Side-chain replacements in a minibinder against a bacterial response regulator

The target was a response regulator from a bacterial two-component system, and the sequence used may represent one domain of the protein.

Target sequence: MSKAKIMIVEDEWITAEDIKMRLQALGYTVSSPASTGKEAIQKAKEDKPDLVLMDIVLKGEMDGIEAASQIHTCLDIPIIYLTAYADEKILDRAKITKPSGYIVKPFIDEDLKIAIEIALYKHKSEKERKD

The starting binder was a helical miniprotein of 65 residues: MEFYLEDLEEALEDLKRYPSAEHIRELKKLIRLAFKRVKTEKDRKRLERIEREAERVEREYEASQ

In silico complex, binder last:
């Protein structure tokens, strides 16, 4: 089985490390996490991950939705948002970018697994149709 | 909020348009994973419907081979 490479975008270091360890336990390779939207774009270009887990809310001028839009459009990498239920306006903005999935906080390891596997399946299928 | 069910339904519709043995097998595996996560009876029935449709696509595909 291939070990997909996942990039995490999360501005809280402890949270990013927790997610990294959970993904590794599930068998994924985890690339260097990014803590800002601009860093996420640059690292996605360098590392070419198979999928990005993007916290919708990031510190700084670029939020996760803006970063995800650029990564998806420019690099053709599927995005899964990490989200809380708290703000419908943020969810409405996120939906416009047509992400490959969402994971709702708080989550368990099975939430990561199913969301990632579905997103990878859909992306592979879409890429095959274009070819 | 059951985002993965919507994603599976989209994958199923794509499978109906572009069936293949590999994609059928992969989607069935994803459906099995989803059964381990589903929490409510409403969502279980929705997932069961997805499963039945995927099985129908499989039967039609095999008949066409």
């Amino acid at each position: 089985m291939s070990k997909a490479k996942i990039m995490i975008v999360e501005d809280e270091w402890i949270t990013a490390e927790d997610i990294k360890m959970r993904l590794q336990a599930l068998g994924y390779t985890v690339s260097s996490p990014a803590s800002t939207g601009k860093e996420a774009i640059q690292k996605a270009k360098e590392d070419k991950p198979d999928l990005v887990l993007m916290d919708i809310v990031l510190k700084g001028e670029m939020d996760g939705i803006e970063a995800a839009s650029q990564i998806h459009t420019c690099l053709d990498i599927p995005i899964i948002y990490l989200t809380a239920y708290a703000d419908e306006k943020i969810l409405d903005r996120a939906k416009i970018t047509k992400p490959s999935g969402y994971i709702v906080k708080p989550f368990i390891d099975e939430d990561l697994k199913i969301a990632i596997e579905i997103a990878l399946y859909k992306h592979k299928s879409e890429k095959e149709r274009k070819d | 909020m059951e985002f993965y069910l919507e994603d599976l339904e989209e994958a199923l519709e794509d499978l109906k348009r572009y069936p293949s043995a590999e994609h059928i097998r992969e989607l069935k595996k994803l459906i099995r994973l989803a059964f381990k996560r589903v929490k409510t009876e409403k969502d279980r029935k929705r997932l069961e419907r997805i499963e039945r449709e995927a099985e129908r696509v499989e039967r039609e595909y095999e008949a066409s081979q």

The site lay mainly along the target's helix from Glu110 to Arg129, where Ile114, Ile118 and Tyr121 offered packing surface among charged side chains. Beside it ran a strand bearing Tyr102 and Val104. The binder faced this site with its first two helices. All structures and outcomes here are model-based predictions, untested by experiment. Each design was compared with its parent, the best design up to that point.

The first design carried Phe3→Leu + Glu22→His, and predicted affinity decreased relative to the parent. Binder Phe3 had packed against target Tyr102 and Val104, while binder Glu22 had formed a salt bridge with target Lys124. The variant could not be placed on the target with confidence, so its contacts were unknown. Losing the ring, the negative charge or both may have mattered. Neither replacement was kept.

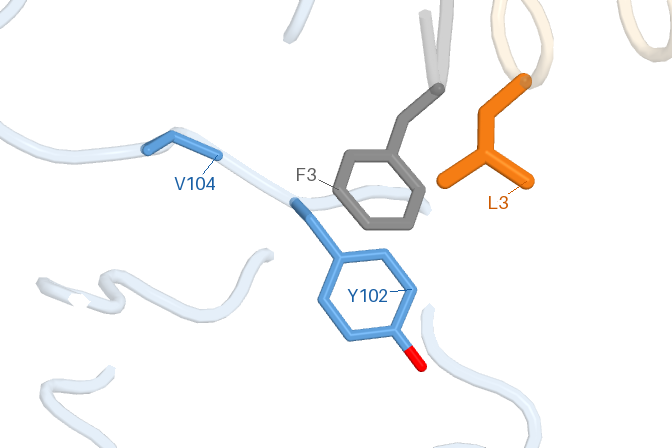
Phe3→Leu beside target Tyr102 and Val104, with the old side chain in gray, the new one in orange and target residues in blue. The close-ups each come from a single predicted structure, whose polar contacts are dashed; some don't hold up in repeat predictions, and the text doesn't count them.

Introducing Phe3→Asn + Ala34→Ser gave a decline in predicted binding. The small, polar Asn3 held no lasting contact with the target, giving up the packing on Tyr102 and Val104. Ser34, like the alanine before it, only grazed target Ile114. Binder Tyr4 picked up target Ile118 and binder Arg37 picked up Ile114, but the vacated strand surface seemed to count for more. The parent stayed.

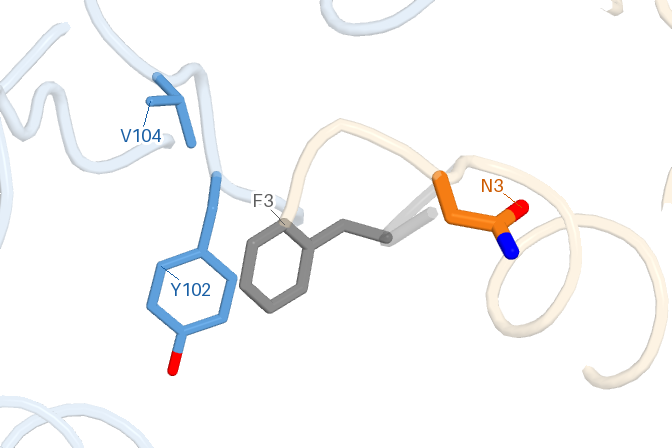
Phe3→Asn with target Tyr102 and Val104.

Glu26→Leu, in the binder's second helix, disfavored binding in the model. The glutamate had both rested against target Tyr121 and paired with Lys124. Leucine preserved the packing but could not form the salt bridge. Binder His23 gained a hydrogen bond to Tyr121, while binder Glu10 lost its salt bridge to target Lys122. The position appeared to benefit from an acid, and Glu26 was retained.

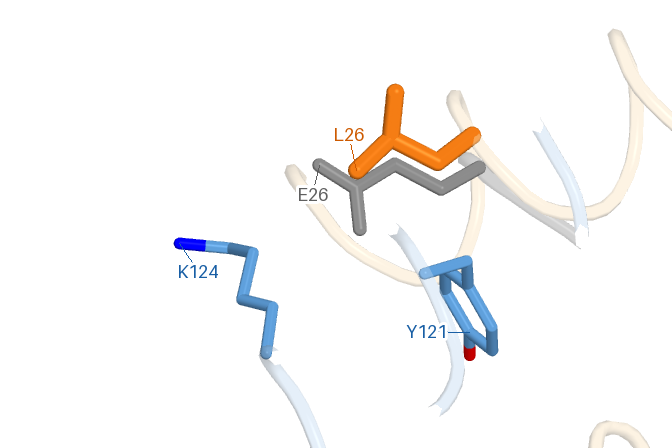
Glu26→Leu with target Tyr121 and Lys124.

Tyr4→Val raised the predicted affinity. Both side chains packed on target Ile114, and the wholly nonpolar valine may have suited that surface better than a ring tipped with a hydroxyl. Elsewhere, binder His23 gained a backbone hydrogen bond with target Tyr121 and binder Arg37 stopped packing on target Asp111, suggesting a small shift in how the binder sat. This design became the parent.

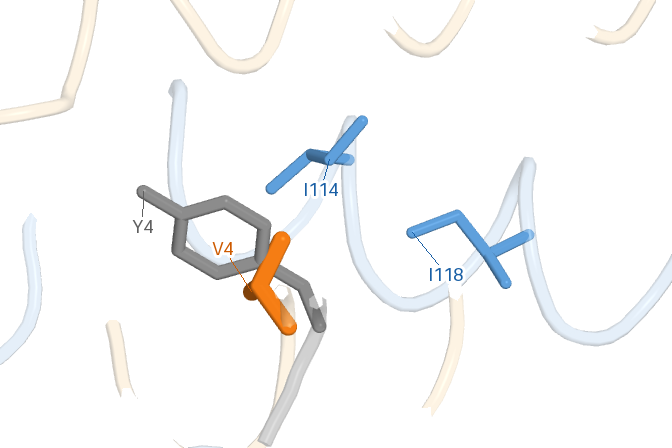
Tyr4→Val with target Ile114 and Ile118.

With Phe3→Gln + Ala11→Leu + Asp14→Glu, computed affinity fell below that of the parent. Binder Phe3, which in this parent reached target Tyr85 as well as Tyr102 and Val104, gave way to a glutamine with no stable contact. Leu11 still lay on target Tyr121, and Glu14 kept the salt bridge to target Arg129 while also packing against it. Binder Val4 and Arg37 gained some packing, but Leu8 left target Ile118, Tyr18 left Arg129, and the Glu10 bridge to Lys122 broke. A polar residue at position 3 had again accompanied a decline, although the bulkier residue at 11 could have contributed. The set was discarded.

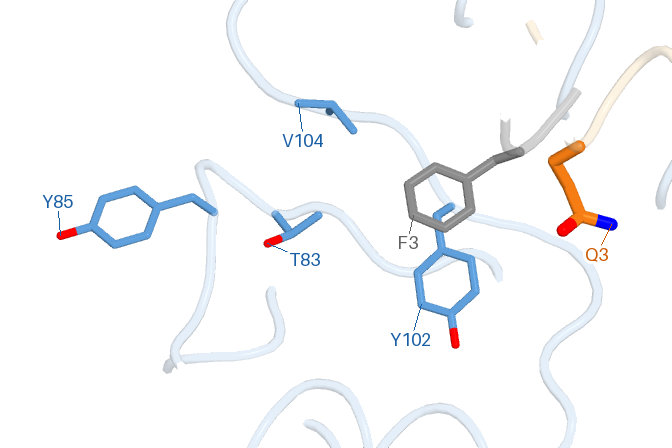
Phe3→Gln with target Thr83, Tyr85, Tyr102 and Val104.

Introducing Leu27→Phe + Lys36→Arg brought an improvement in modelled binding. Phe27 packed on target Tyr121 as the leucine had, perhaps with a better fit of ring against ring. Arg36 just brushed target Glu110, whereas the lysine had made no persistent contact. Binder Ala11 also gained packing on target Lys122, and binder Leu33 on target Glu117. The phenylalanine was the more plausible contributor, but the two were not separated, and both were carried forward.

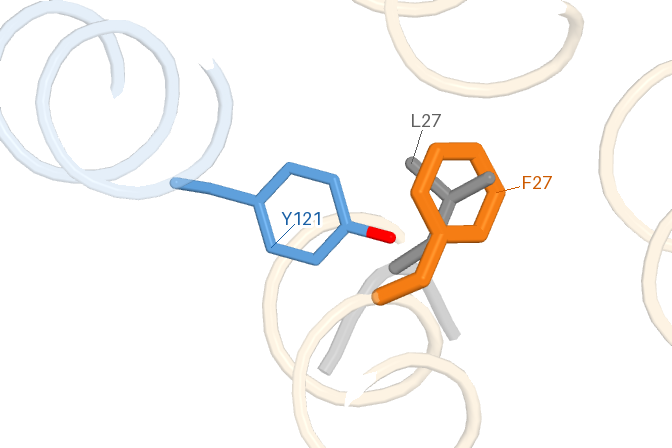
Leu27→Phe with target Tyr121.

His23→Leu + Glu26→Asp, within the binding region, was predicted to favor binding. Leu23 gave up the histidine's hydrogen bond to target Glu128, kept the backbone hydrogen bond with Tyr121, and packed on Tyr121 and Ser125. The shorter Asp26 preserved both the contact with Tyr121 and the salt bridge to target Lys124. Binder Ala11 slipped off Lys122. Nonpolar cover around the tyrosine may have been worth more than an exposed hydrogen bond, though the aspartate could share the credit. The pair entered the parent.

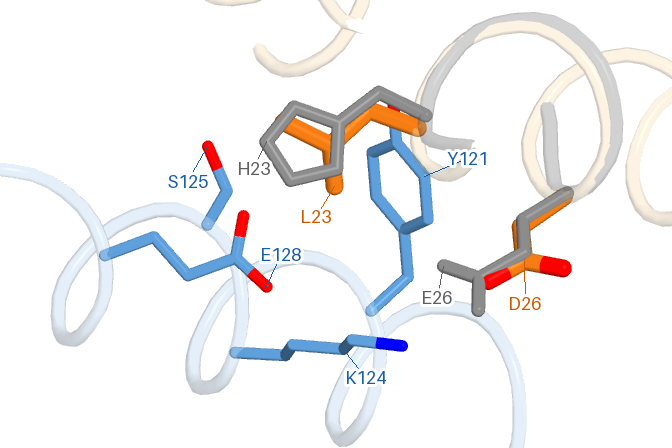
His23→Leu + Glu26→Asp with target Tyr121, Lys124, Ser125 and Glu128.

Leu23→Val + Leu33→Tyr lowered the predicted affinity sharply. Val23 retained its backbone hydrogen bond and packing with target Tyr121 but no longer reached Ser125. Binder Leu33 had lain across target Lys113, Ile114 and Glu117, and the tyrosine traded Glu117 for Glu110. A short side chain at one position and a bulky one at the other may each have spoiled the fit. Both leucines stayed.

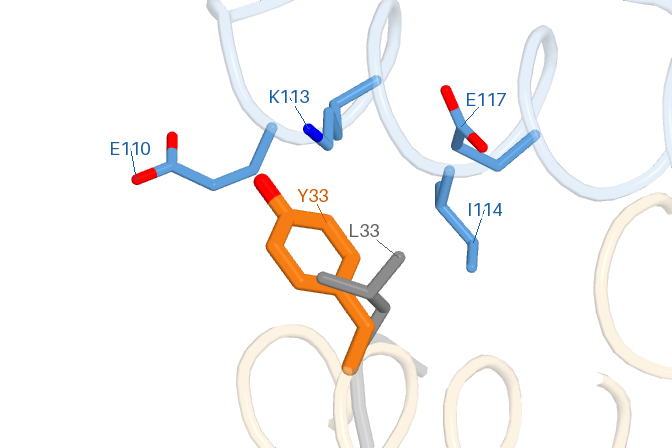
Leu33→Tyr with target Glu110, Lys113, Ile114 and Glu117.

For the variant Ala11→Arg + Asp14→Gln + Ala34→Tyr, predicted affinity dropped far below the parent's. No reliable bound arrangement emerged, so only the old contacts could guide interpretation. Binder Ala11 had sat against target Tyr121 and Ala34 at the edge of Ile114, where large side chains might not fit. The changes also put a positive charge near target Lys122 and removed the acid that had paired with Arg129. Any of these could have contributed, and none was adopted.

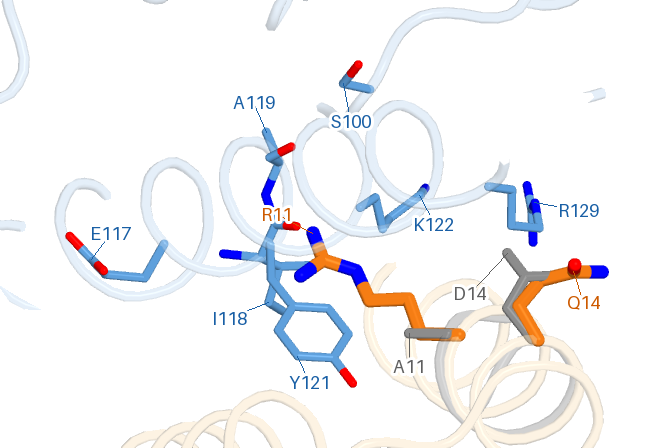
Ala11→Arg + Asp14→Gln, laid onto the parent's pose, with target Ser100, Glu117, Ile118, Ala119, Tyr121, Lys122 and Arg129.

Introducing Glu22→Ser + Glu62→Asn produced essentially no shift in predicted binding. Binder Glu22 had packed and paired with target Lys124, but it also sat close to the like-charged Glu128. Serine made only glancing contact with either, so attraction and repulsion may have been lost together. Binder Leu23 meanwhile spread onto both target residues. Position 62, in the third helix, stayed out of regular contact. The parent was unchanged.

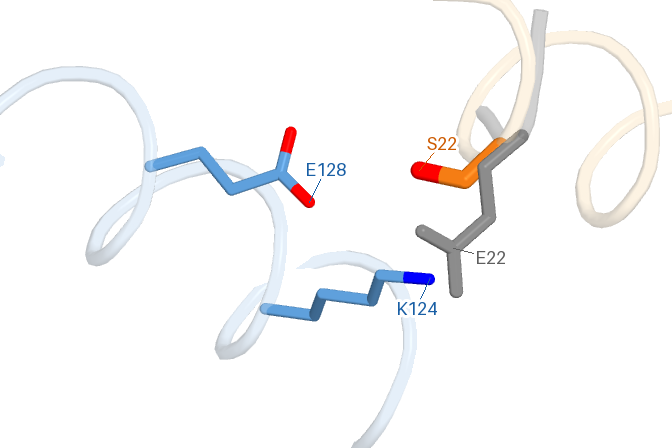
Glu22→Ser with target Lys124 and Glu128.

Leu23→Ile was computed to disfavor binding. Isoleucine still packed on target Tyr121 and Ser125, but the backbone hydrogen bond with Tyr121 disappeared, as did the salt bridge between binder Glu10 and target Lys122. The two side chains are isomers, so shape was the likely cause: isoleucine branches next to the backbone, which may have altered how the helix settled. Leu23 remained.

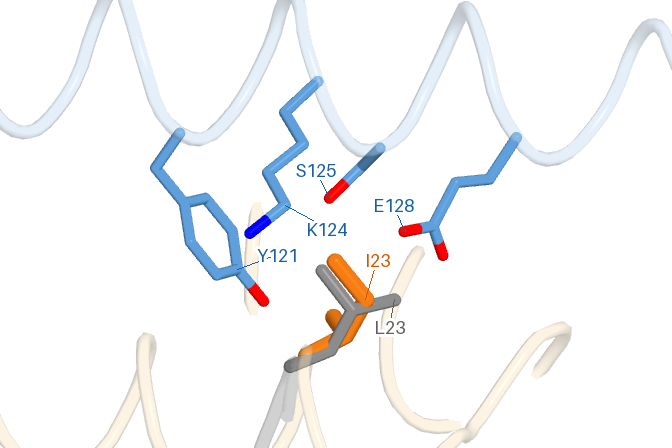
Leu23→Ile with target Tyr121, Lys124, Ser125 and Glu128.

Asp14→Gln + Leu23→Val lowered affinity in the model. Neutral Gln14 lost the salt bridge to target Arg129 and rested on Lys122, which binder Ala11 now also touched. Val23 again kept its interactions with target Tyr121 but fell short of Ser125. Valine branches at the same carbon as isoleucine, so the result fitted a dislike of that shape, although the lost charge pair could also explain it. Neither replacement was taken forward.

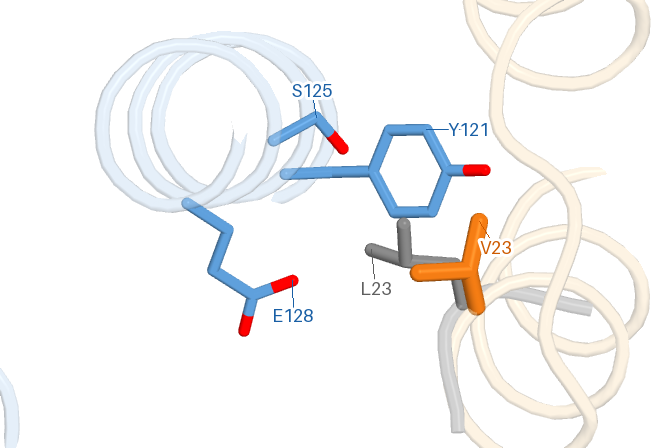
Leu23→Val with target Tyr121, Ser125 and Glu128.

The variant Phe3→His + Phe27→Leu had a much lower predicted affinity than the parent. His3 stayed on target Tyr102 but lost Val104, suggesting that a smaller, polar ring covered the strand poorly. Leu27, a return to the starting residue, still touched target Tyr121. The bridge from binder Glu10 to target Lys122 was also lost. The cost could not be divided between the replacements, and both phenylalanines were retained.

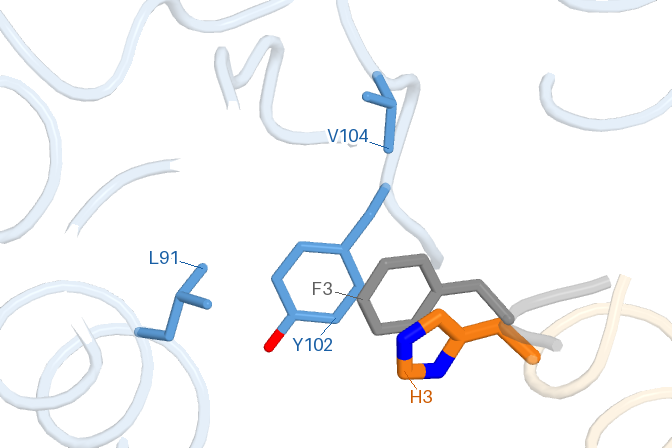
Phe3→His with target Leu91, Tyr102 and Val104.

With Asp14→Glu alone, predicted binding stayed about level. Either acid formed the salt bridge with target Arg129, whose long, flexible side chain could presumably accommodate the extra methylene group. This also made Glu14 an unlikely cause of the earlier decline in which it took part. The parent kept Asp14.

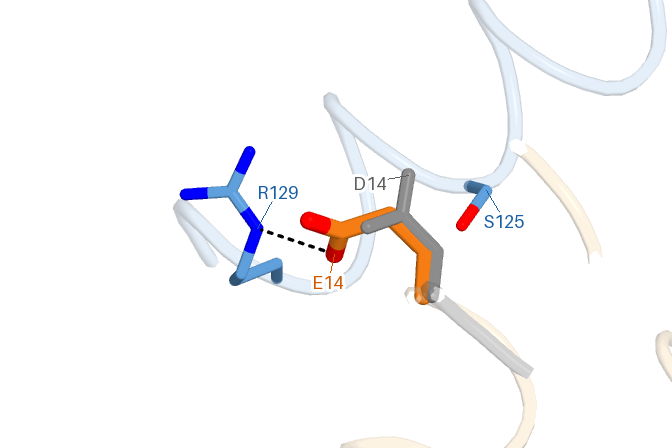
Asp14→Glu with target Ser125 and Arg129.

Val4→Phe + Asp14→Glu + Leu47→Val favored binding, according to the prediction. Phe4 spanned target Ile114 and Ile118, where valine had reached only Ile114, and binder Ala11 regained its packing on target Lys122. Glu14 maintained the bridge to Arg129 and had been neutral by itself, while position 47 made no regular target contact before or after. Phe4 was therefore the likeliest source of the gain, though it was not isolated. Its success hinted that the original tyrosine had been hampered by its hydroxyl more than its size. All three replacements passed into the parent.

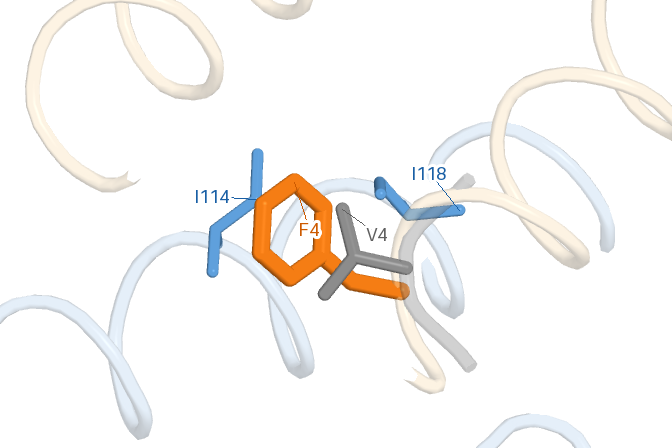
Val4→Phe with target Ile114 and Ile118.

Leu8→Met + Ala11→Leu + Phe27→Trp greatly reduced the predicted affinity. Each new side chain kept the same target partners: Met8 had Ile118, Leu11 had Tyr121 and Lys122, and Trp27 had Tyr121. Binder Lys29 gained packing and a salt bridge with target Glu117 but came close to the like-charged Lys113, and the Glu10 bridge to Lys122 was lost. These contacts did not readily explain so large a drop, although crowding around Tyr121 was a possibility. The design was set aside.

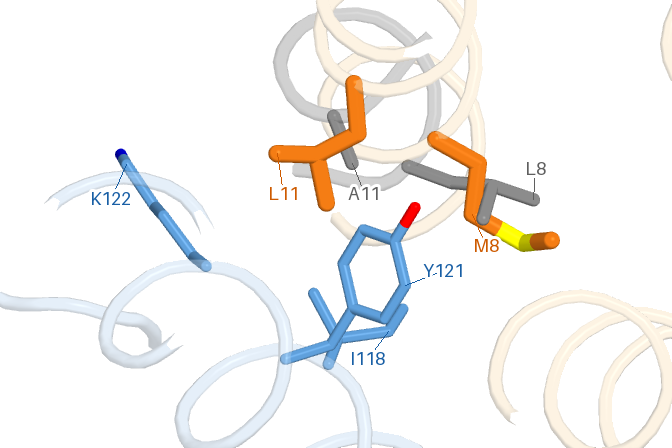
Ala11→Leu + Leu8→Met with target Ile118, Tyr121 and Lys122.

The best design overall carried Tyr4→Phe + Asp14→Glu + His23→Leu + Glu26→Asp + Leu27→Phe + Lys36→Arg + Leu47→Val. It was predicted to bind far better than the start, with a confidently modelled interface.

Final sequence: MEFFLEDLEEALEELKRYPSAELIRDFKKLIRLAFRRVKTEKDRKRVERIEREAERVEREYEASQ

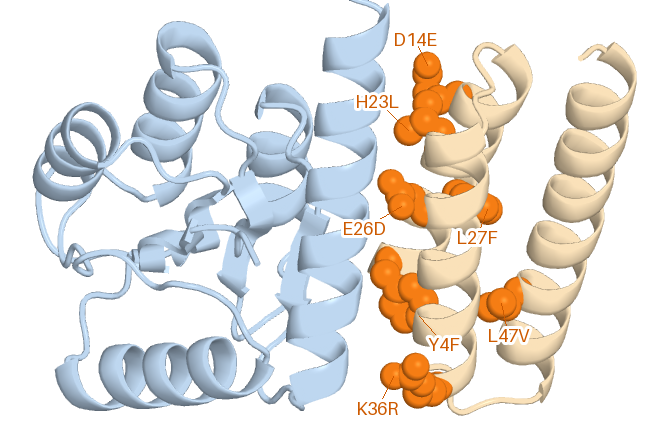
The whole final complex, with the target in pale blue, the binder in pale orange and side chains that differ from the start as orange spheres.

Taken together, the predictions favored a nonpolar core on the binder's face. Phe3 covered target Tyr102 and Val104, and every design that replaced it fared worse, though always with other changes present. Target Ile114 and Ile118 were best served by a hydrophobic residue at binder position 4, phenylalanine in the best design, alongside Leu8, Leu30 and Leu33. Target Tyr121 was the hub, surrounded by a small Ala11 together with Leu23, Asp26, Phe27 and Leu30.

Around that core, the favored designs matched the target's charges. Binder Asp7 and Glu10 paired with Lys122, either acid at 14 with Arg129, an acid at 26 with Lys124, and Arg37 with Asp111. The acid at 22 appeared dispensable. The predictions argued against isoleucine at 23 and leucine at 26. On the weaker evidence of combined replacements, they also argued against smaller or polar residues at 3, valine at 23, a neutral residue at 14, and added bulk at 11, 33 or 34 or beyond phenylalanine at 27.